Side-chain replacements in a minibinder against a DUF3189 protein

The target was a DUF3189 domain-containing protein from Halobacteroidaceae, possibly a single domain of it. Its binding site comprised a helix bearing hydrophobic and basic side chains, together with neighboring strands and loops.

Target sequence: MKIIYYDSTGRYLAVIAAAIHLGQLDSNGGLPEWNQLEELTYFNSDDRIKAGEIIFIGRDQLGNDIYILGSEGVGGVIEKAISGIKRIFNIEVEDIFVDLTKYENWRFNLGLVIKSLNFSFLANRLIYNNLTDFFSEVKEIVSEIKGRQVDESNL

Starting sequence of the 63-residue minibinder: SIKDEFEQDDDLKELAKNPKMYMILLRLAVTYVNIGEPPEGVSEKSLKELEDILDEAYEKFNN

Predicted complex (target, then binder):
Amino acid sequence: MKIIYYDSTGRYLAVIAAAIHLGQLDSNGGLPEWNQLEELTYFNSDDRIKAGEIIFIGRDQLGNDIYILGSEGVGGVIEKAISGIKRIFNIEVEDIFVDLTKYENWRFNLGLVIKSLNFSFLANRLIYNNLTDFFSEVKEIVSEIKGRQVDESNL
Amino acid sequence: SIKDEFEQDDDLKELAKNPKMYMILLRLAVTYVNIGEPPEGVSEKSLKELEDILDEAYEKFNN
């Protein structure tokens, strides 16, 4: 199965969710410090990710392929667009698109604006605060997705 | 066609009017096809069609 975690940029919540899913991030306690998060591939990367690009991160122990995606302004139509592409190309692979954009609060969006103005220190703090606020929710979503796959594999 | 699929839904049609959003949707389509394991033979023809649409859109918005 293909599991695609997406947020607005593909560089923050989506990267964290993929890392938790693959055991690449220590999820005991709270969110790791920013400098530890920066060791994750694609985290806070300005020039590695294009919006709309589905990027492979790894394969889990059940054989699911784990991806990240930056949706920008098309997040609300991703499922409709993919459904159409599947019909055109006769693609029958099972996929799950996991929407993380709802965990991007106003401070996160302000952080993105500030980052576009090259004030990275302040931007990073605003983004980190948002990630900290929603880390538990992201862990729960990843755990639910992984638990669903275990149940299906036992059938 | 791919253009016909994007025009079947009002939300997709509205977003596709914006050049930046249209390019994002096309990139989404290209990368999904590359991972989606399409049937043999269909993927080559369908990829060529998608690439032609992407090239056409790029020319349209750069002219």
């Amino acid at each position: 199965m293909k599991i695609i975690y997406y947020d607005s940029t593909g560089r923050y919540l989506a990267v964290i969710a993929a890392a938790i899913h693959l055991g690449q991030l220590d999820s005991n306690g709270g969110l790791p410090e920013w400098n530890q998060l920066e060791e994750l591939t694609y985290f806070n990367s300005d020039d590695r990710i294009k919006a709309g690009e589905i990027i492979f991160i790894g394969r889990d122990q059940l054989g699911n392929d784990i991806y990240i995606l930056g949706s920008e302004g098309v997040g609300g139509v991703i499922e409709k667009a993919i459904s159409g592409i599947k019909r055109i190309f006769n693609i029958e692979v099972e996929d799950i698109f996991v929407d993380l954009t709802k965990y991007e609060n106003w401070r996160f969006n302000l952080g993105l604006v500030i980052k576009s103005l090259n004030f990275s220190f302040l931007a990073n703090r605003l983004i980190y605060n948002n990630l900290t606020d929603f880390f538990s929710e992201v862990k729960e979503i990843v755990s639910e997705i992984k638990g669903r796959q275990v149940d299906e594999s036992n059938l | 066609s791919i253009k016909d699929e994007f025009e079947q839904d009002d939300d997709l049609k509205e977003l596709a009017k914006n050049p930046k959003m249209y390019m994002i949707l096309l990139r989404l389509a290209v990368t999904y096809v590359n991972i989606g394991e399409p049937p043999e033979g269909v993927s080559e023809k369908s990829l060529k069609e998608l690439e032609d649409i992407l090239d056409e859109a790029y020319e349209k918005f750069n002219n």

All structures and binding effects described here were computed, not measured. In the starting model, the binder's third helix lay against target residues including G52, I54, V74 and I82, while its first two helices met the target helix around K80 and I88. Each candidate was compared with its parent sequence, the best design up to that point.

1. The L15->Y/L28->T candidate had predicted binding on par with that of the parent sequence. In the binder's second helix, Y15 kept the contacts with target V74 and V77. In the third helix, the shorter T28 lost target I78 but added a hydrogen bond to the backbone of target G52, which may have offset the reduced packing. Neither replacement was kept.

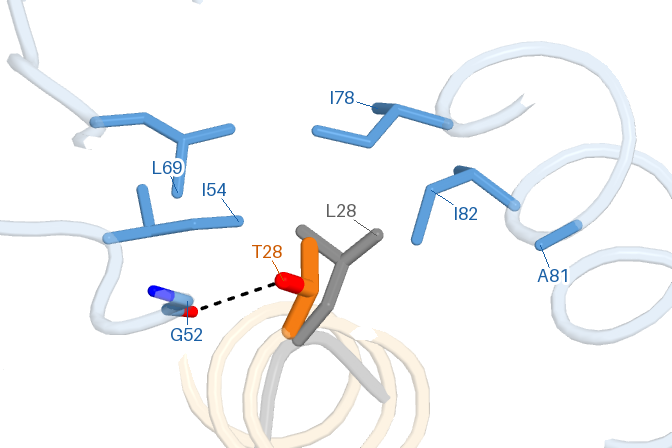
Binder L28->T is shown with target G52, I54, L69, I78 and I82, with the old side chain gray, the new one orange and target residues blue. Dashes in these pictures mark polar contacts in a single prediction; only those that persist from model to model count as bonds in the text.

2. After F6->M/K20->R, predicted affinity matched that of the parent sequence, which was retained. Binder position 6, in the first helix, had no stable target contact with either side chain. R20 in the third helix preserved the salt bridge to target E72, suggesting that either positive residue served there.

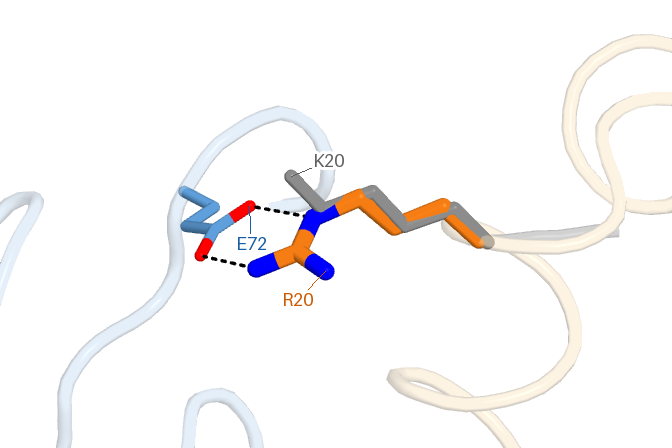
Binder K20->R is shown with target E72.

3. When E5->L/F61->L was made, predicted binding went up. In the binder's first helix, E5 had formed a salt bridge with target R87 and touched I88, whereas L5 lay against target A81, G84 and I85. Binder Q8 gained a hydrogen bond to target R87. Position 61, in the fourth helix, made no lasting contact before or after. Covering the nonpolar helix surface with L5 was a plausible cause, although neither replacement was tested alone. This candidate became the parent sequence.

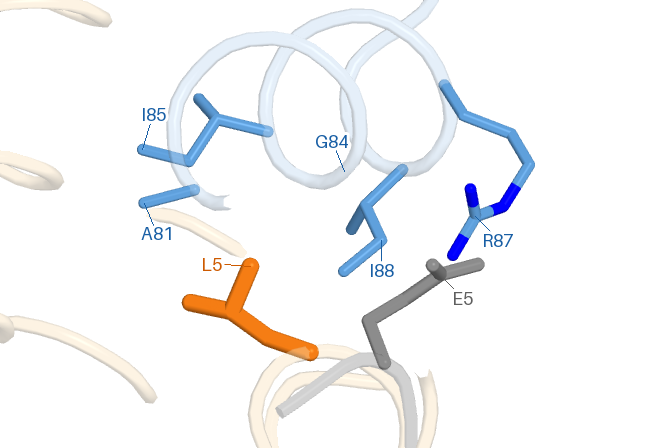
Binder E5->L is shown with target A81, G84, I85, R87 and I88.

4. The Y32->D/L50->N candidate was expected to bind far less tightly than the parent sequence and was dropped. Y32, in the binder's third helix, had nestled among target I54, I82, K86, I91 and F97 and hydrogen-bonded to D95. Binder L50, in the fourth helix, had touched target F89. The new complex could not be modelled reliably, so its contacts were unknown. Small polar residues probably suited these largely hydrophobic surroundings poorly.

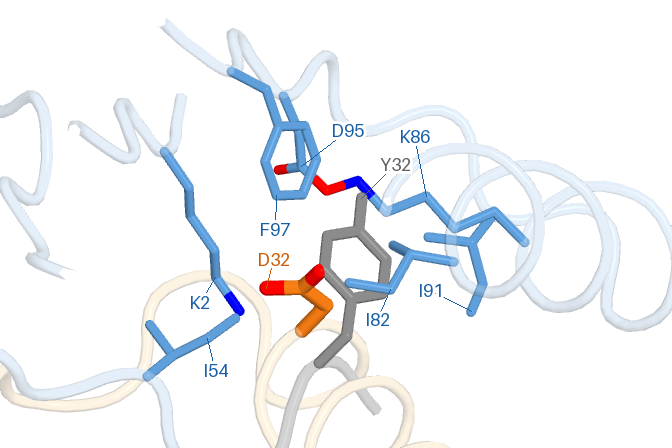
Binder Y32->D is shown with target I54, I82, K86, I91, D95 and F97.

5. I2->L/Y32->K gave a much poorer predicted binder and was discarded. Binder L2 still touched target F89. Binder K32 formed a salt bridge with target D95 and reached I85, but lacked the tyrosine's contacts with target I91 and F97. Together with candidate 4, this suggested that a charge could not substitute for the aromatic ring, although both candidates carried a second replacement.

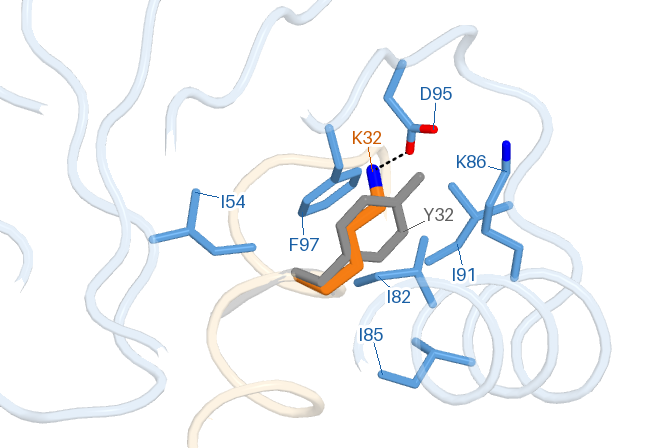
Binder Y32->K is shown with target I54, I82, I85, I91, D95 and F97.

6. For M21->K/G36->M, computed binding was comparable to that of the parent sequence, which stayed in place. K21, in the binder's third helix, remained against target G73 and V74. In the loop after that helix, G36 had only grazed the target, whereas M36 contacted target K2, I91, V93 and D95. Losses elsewhere, including binder I24 with target V74 and binder T31 with target I54, may have cancelled any benefit.

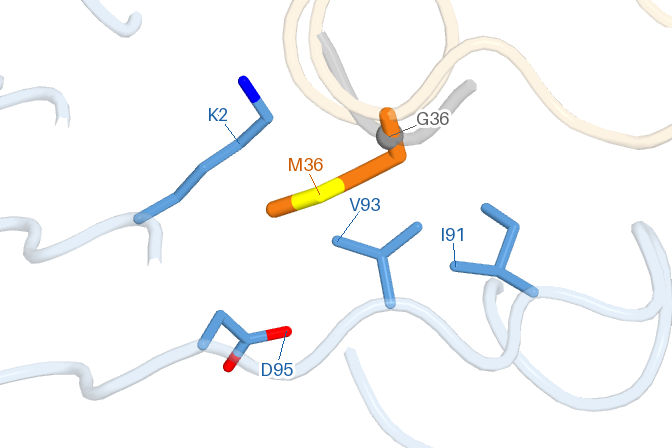
Binder G36->M is shown with target K2, I91, V93 and D95.

7. Following M21->Y, the binder was predicted to bind about as strongly as before, and the replacement was not kept. Tyrosine covered target G73 and V74 as methionine had, and binder L28 gained a contact with target I78. This target loop appeared to accept large side chains of differing chemistry.

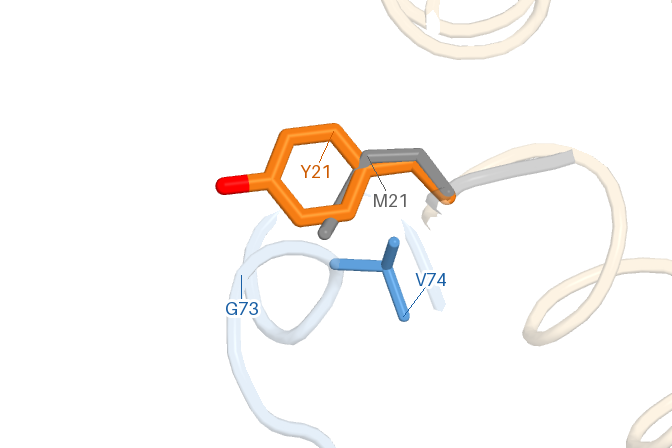
Binder M21->Y is shown with target G73 and V74.

8. After L12->F, modelled affinity remained level with the parent sequence, and leucine was retained. F12, in the binder's second helix, met the same target residues, V77, K80 and A81. The larger ring found no new partner, while nearby contacts were lost, including the hydrogen bond from binder Q8 to target R87.

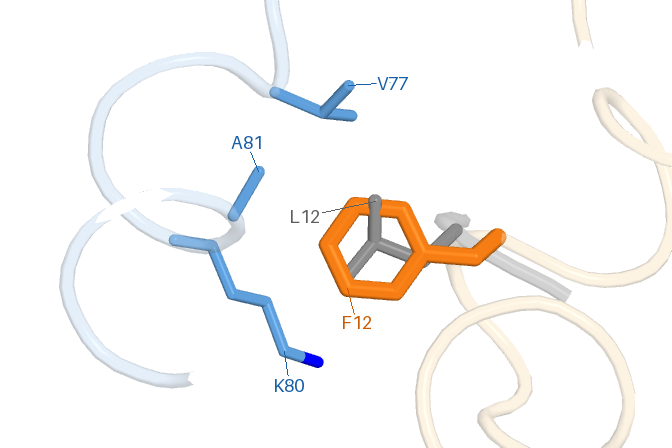
Binder L12->F is shown with target V77, K80 and A81.

9. With D9->N, predicted binding rose, and the candidate became the parent sequence. In the loop between the binder's first two helices, the neutral amide still touched target K80 but gave up the salt bridge to it. No contact was gained elsewhere, so the contacts did not explain the improvement.

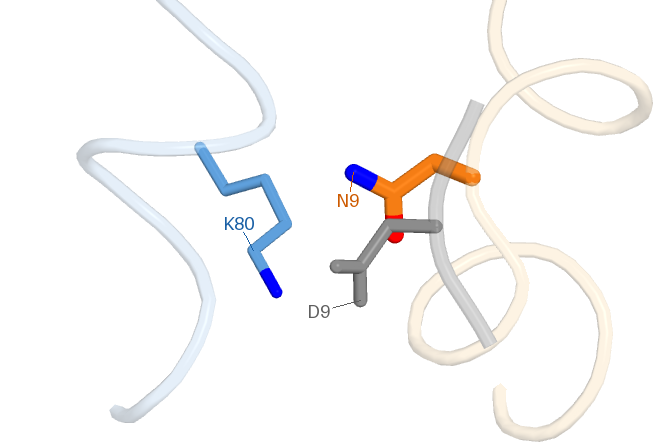
Binder D9->N is shown with target K80.

10. The Q8->K/M21->Y candidate was expected to bind about as well as the parent sequence and was set aside. K8, in the binder's first helix, lost the hydrogen bond to target R87 and found no other partner, while Y21 again covered target G73 and V74. That hydrogen bond therefore seemed dispensable.

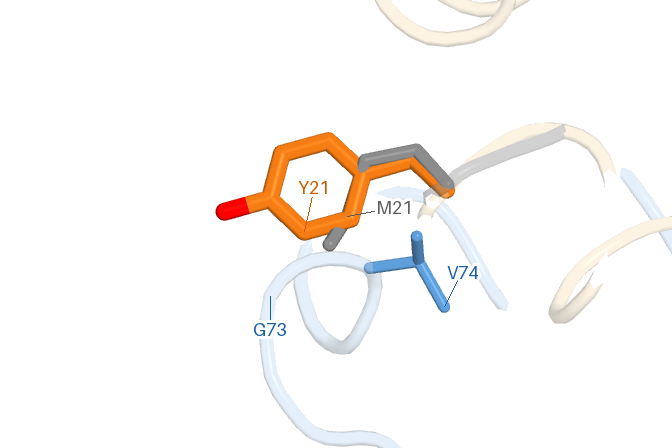
Binder M21->Y is shown beside target G73 and V74.

11. M21->Y/P39->I gave a binder predicted to be on par with the parent sequence, and it was not carried forward. Binder Y21 kept its usual contacts. In the binder loop, P39 had rested against target N90, whereas I39 made a backbone hydrogen bond with it and touched target E92. Replacing proline frees a backbone amide, but the new contacts brought no evident advantage.

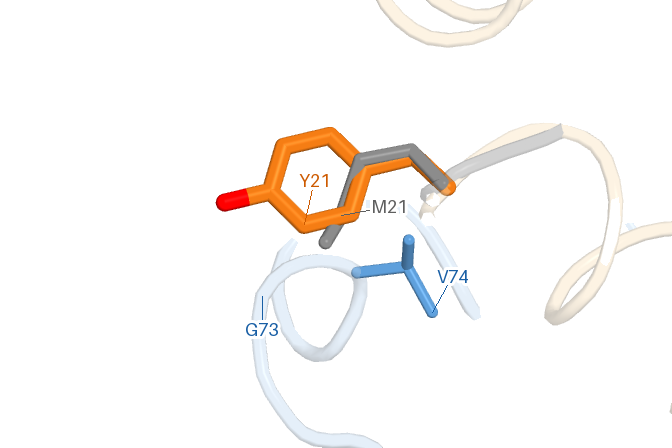
Binder M21->Y is drawn with target G73 and V74.

12. Following M21->V/L25->M, the binder was predicted to bind more weakly, and the parent sequence stood. Binder V21 lost target G73 and only brushed V74, while M25, a helical turn away, kept the leucine's contact with target V74. Since lysine and tyrosine had been tolerated at position 21, valine's short reach was a plausible cause, though an effect of M25 could not be excluded.

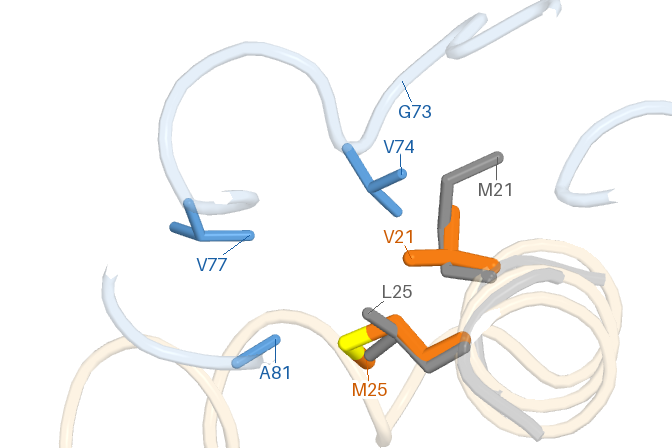
Binder M21->V/L25->M is shown with target G73, V74, V77 and A81.

13. The I35->W/P39->I candidate had weaker computed binding than the parent sequence and was rejected. In the binder loop, W35 kept the contacts with target K2, I54 and Y67 and added I4 and V93, but lost a backbone hydrogen bond to target K2. Binder I39 made no stable contact here. Because I39 had been tolerated in candidate 11, the bulky tryptophan was the likelier cause, despite its wider contact.

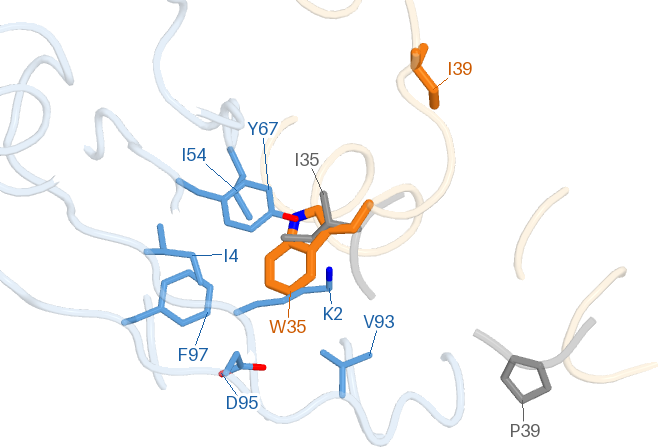
Binder I35->W/P39->I is shown with target K2, I4, I54, Y67 and V93.

14. After I24->V/L25->Y, the binder showed a large loss in predicted affinity, and neither replacement was kept. In the third helix, V24 retained target A51 and V74 but no longer reached E72, and position 25 shifted from target V74 to A81. Binder Q8 and N9 also lost their contacts with target R87 and K80, respectively. The tyrosine may have disturbed how the helices sat on the target, but its effect was not separated from that of the shorter valine.

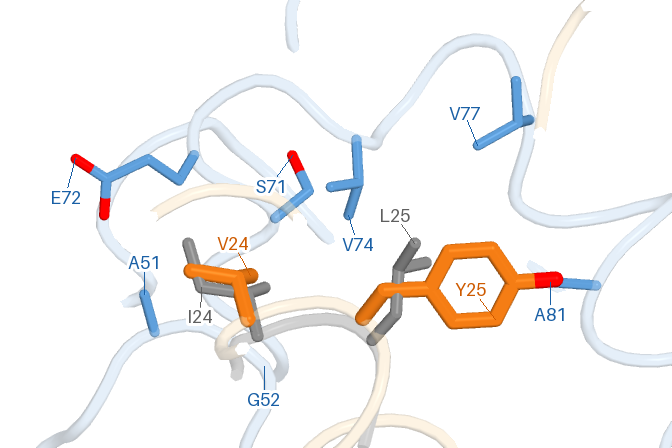
Binder I24->V/L25->Y is shown with target A51, E72, V74, V77 and A81.

15. When G36->D/L47->E was introduced, predicted binding increased, giving a new parent sequence. Binder G36 had only skimmed target I91 and V93, whereas D36 formed a salt bridge with target K2, despite lying near the like-charged target D65. In the binder's fourth helix, E47 gave up the leucine's marginal contact with target F89. The new charge pair was a plausible contributor, but the replacements were not separated, and loop contacts also shifted, with binder V42 reaching target E53.

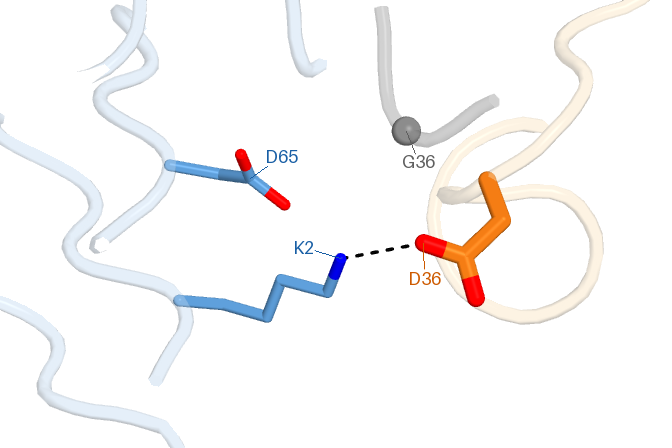
Binder G36->D is shown with target K2 and D65, with the old binder superimposed on the new pose.

16. The N9->D candidate was expected to bind as well as the parent sequence, so asparagine remained. Binder N9 had by now only slight contact with target K80, and aspartate restored the salt bridge. Read with candidate 9, this suggested that the bridge added little and that the advantage of asparagine depended on the surrounding sequence.

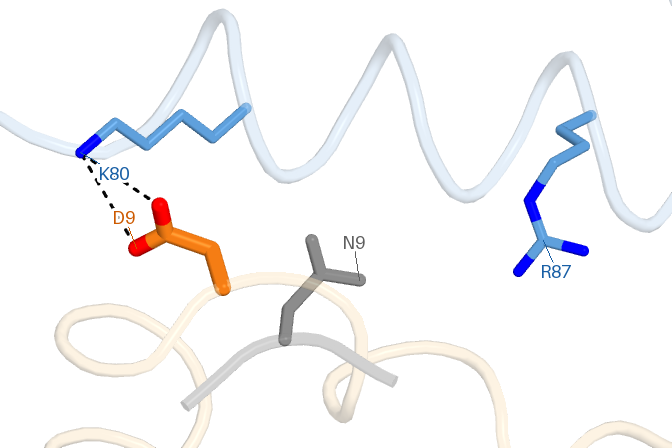
Binder N9->D is shown with target K80 and R87.

17. V33->A gave a poorer predicted binder than the parent sequence and was not adopted. At the end of the binder's third helix, valine had contacted target F89 and I91, whereas alanine reached only F89. Reduced hydrophobic packing probably outweighed the gains elsewhere, which were a backbone hydrogen bond from binder I35 to target Y67 and a contact between binder A57 and target F89.

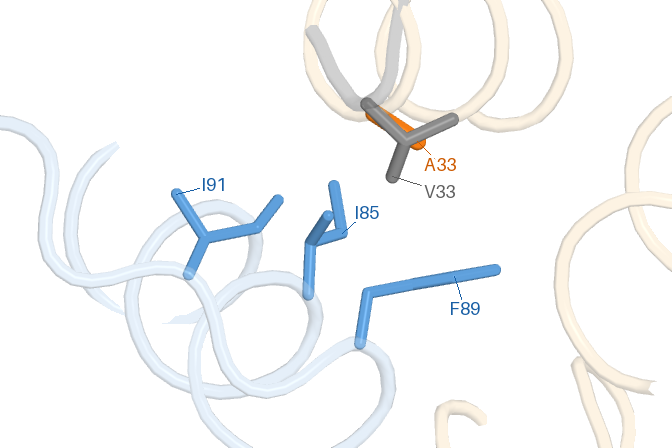
Binder V33->A is shown with target I85, F89 and I91.

The best design overall was candidate 15, which carried E5->L/D9->N/G36->D/L47->E/F61->L. It was predicted to bind far better than the starting design, and its interface was modelled with confidence.

Final sequence: SIKDLFEQNDDLKELAKNPKMYMILLRLAVTYVNIDEPPEGVSEKSEKELEDILDEAYEKLNN

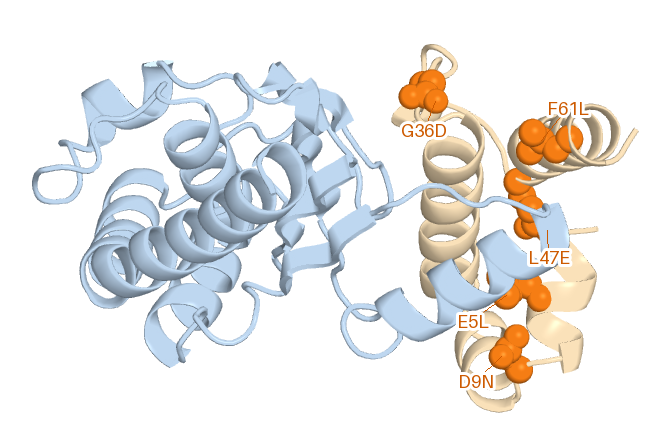
The whole final complex is shown with the target pale blue, the binder pale orange and the side chains that differ from the start as orange spheres.

The predictions favored an interface carried by the binder's third helix. It placed an aromatic Y32 among target I54, I82, I91 and F97, with a hydrogen bond to target D95, and a valine at position 33 against target F89 and I91. Near target V74, the better designs kept aliphatic I24 and L25 and a long side chain at position 21, where methionine, lysine and tyrosine all served. Binder R27, L28 and T31 hydrogen-bonded to the target backbone from A51 to I54, although of these only position 28 was varied. Either lysine or arginine at binder position 20 paired with target E72.

Around this core, the predictions favored binder L5 against target G84 and I88 and binder D36 beside target K2. These arrived with L61 and E47, respectively, and in the final model binder L61 joined L54 and Y58 around target F89. Binder position 9 needed no charge. The changes to avoid, by these predictions, were a charged residue at binder position 32, shorter side chains at 21, 24 or 33, and bulky aromatics at 25 or 35. Only the loss at position 33 was isolated by a single replacement, and the others were inferred from pairs.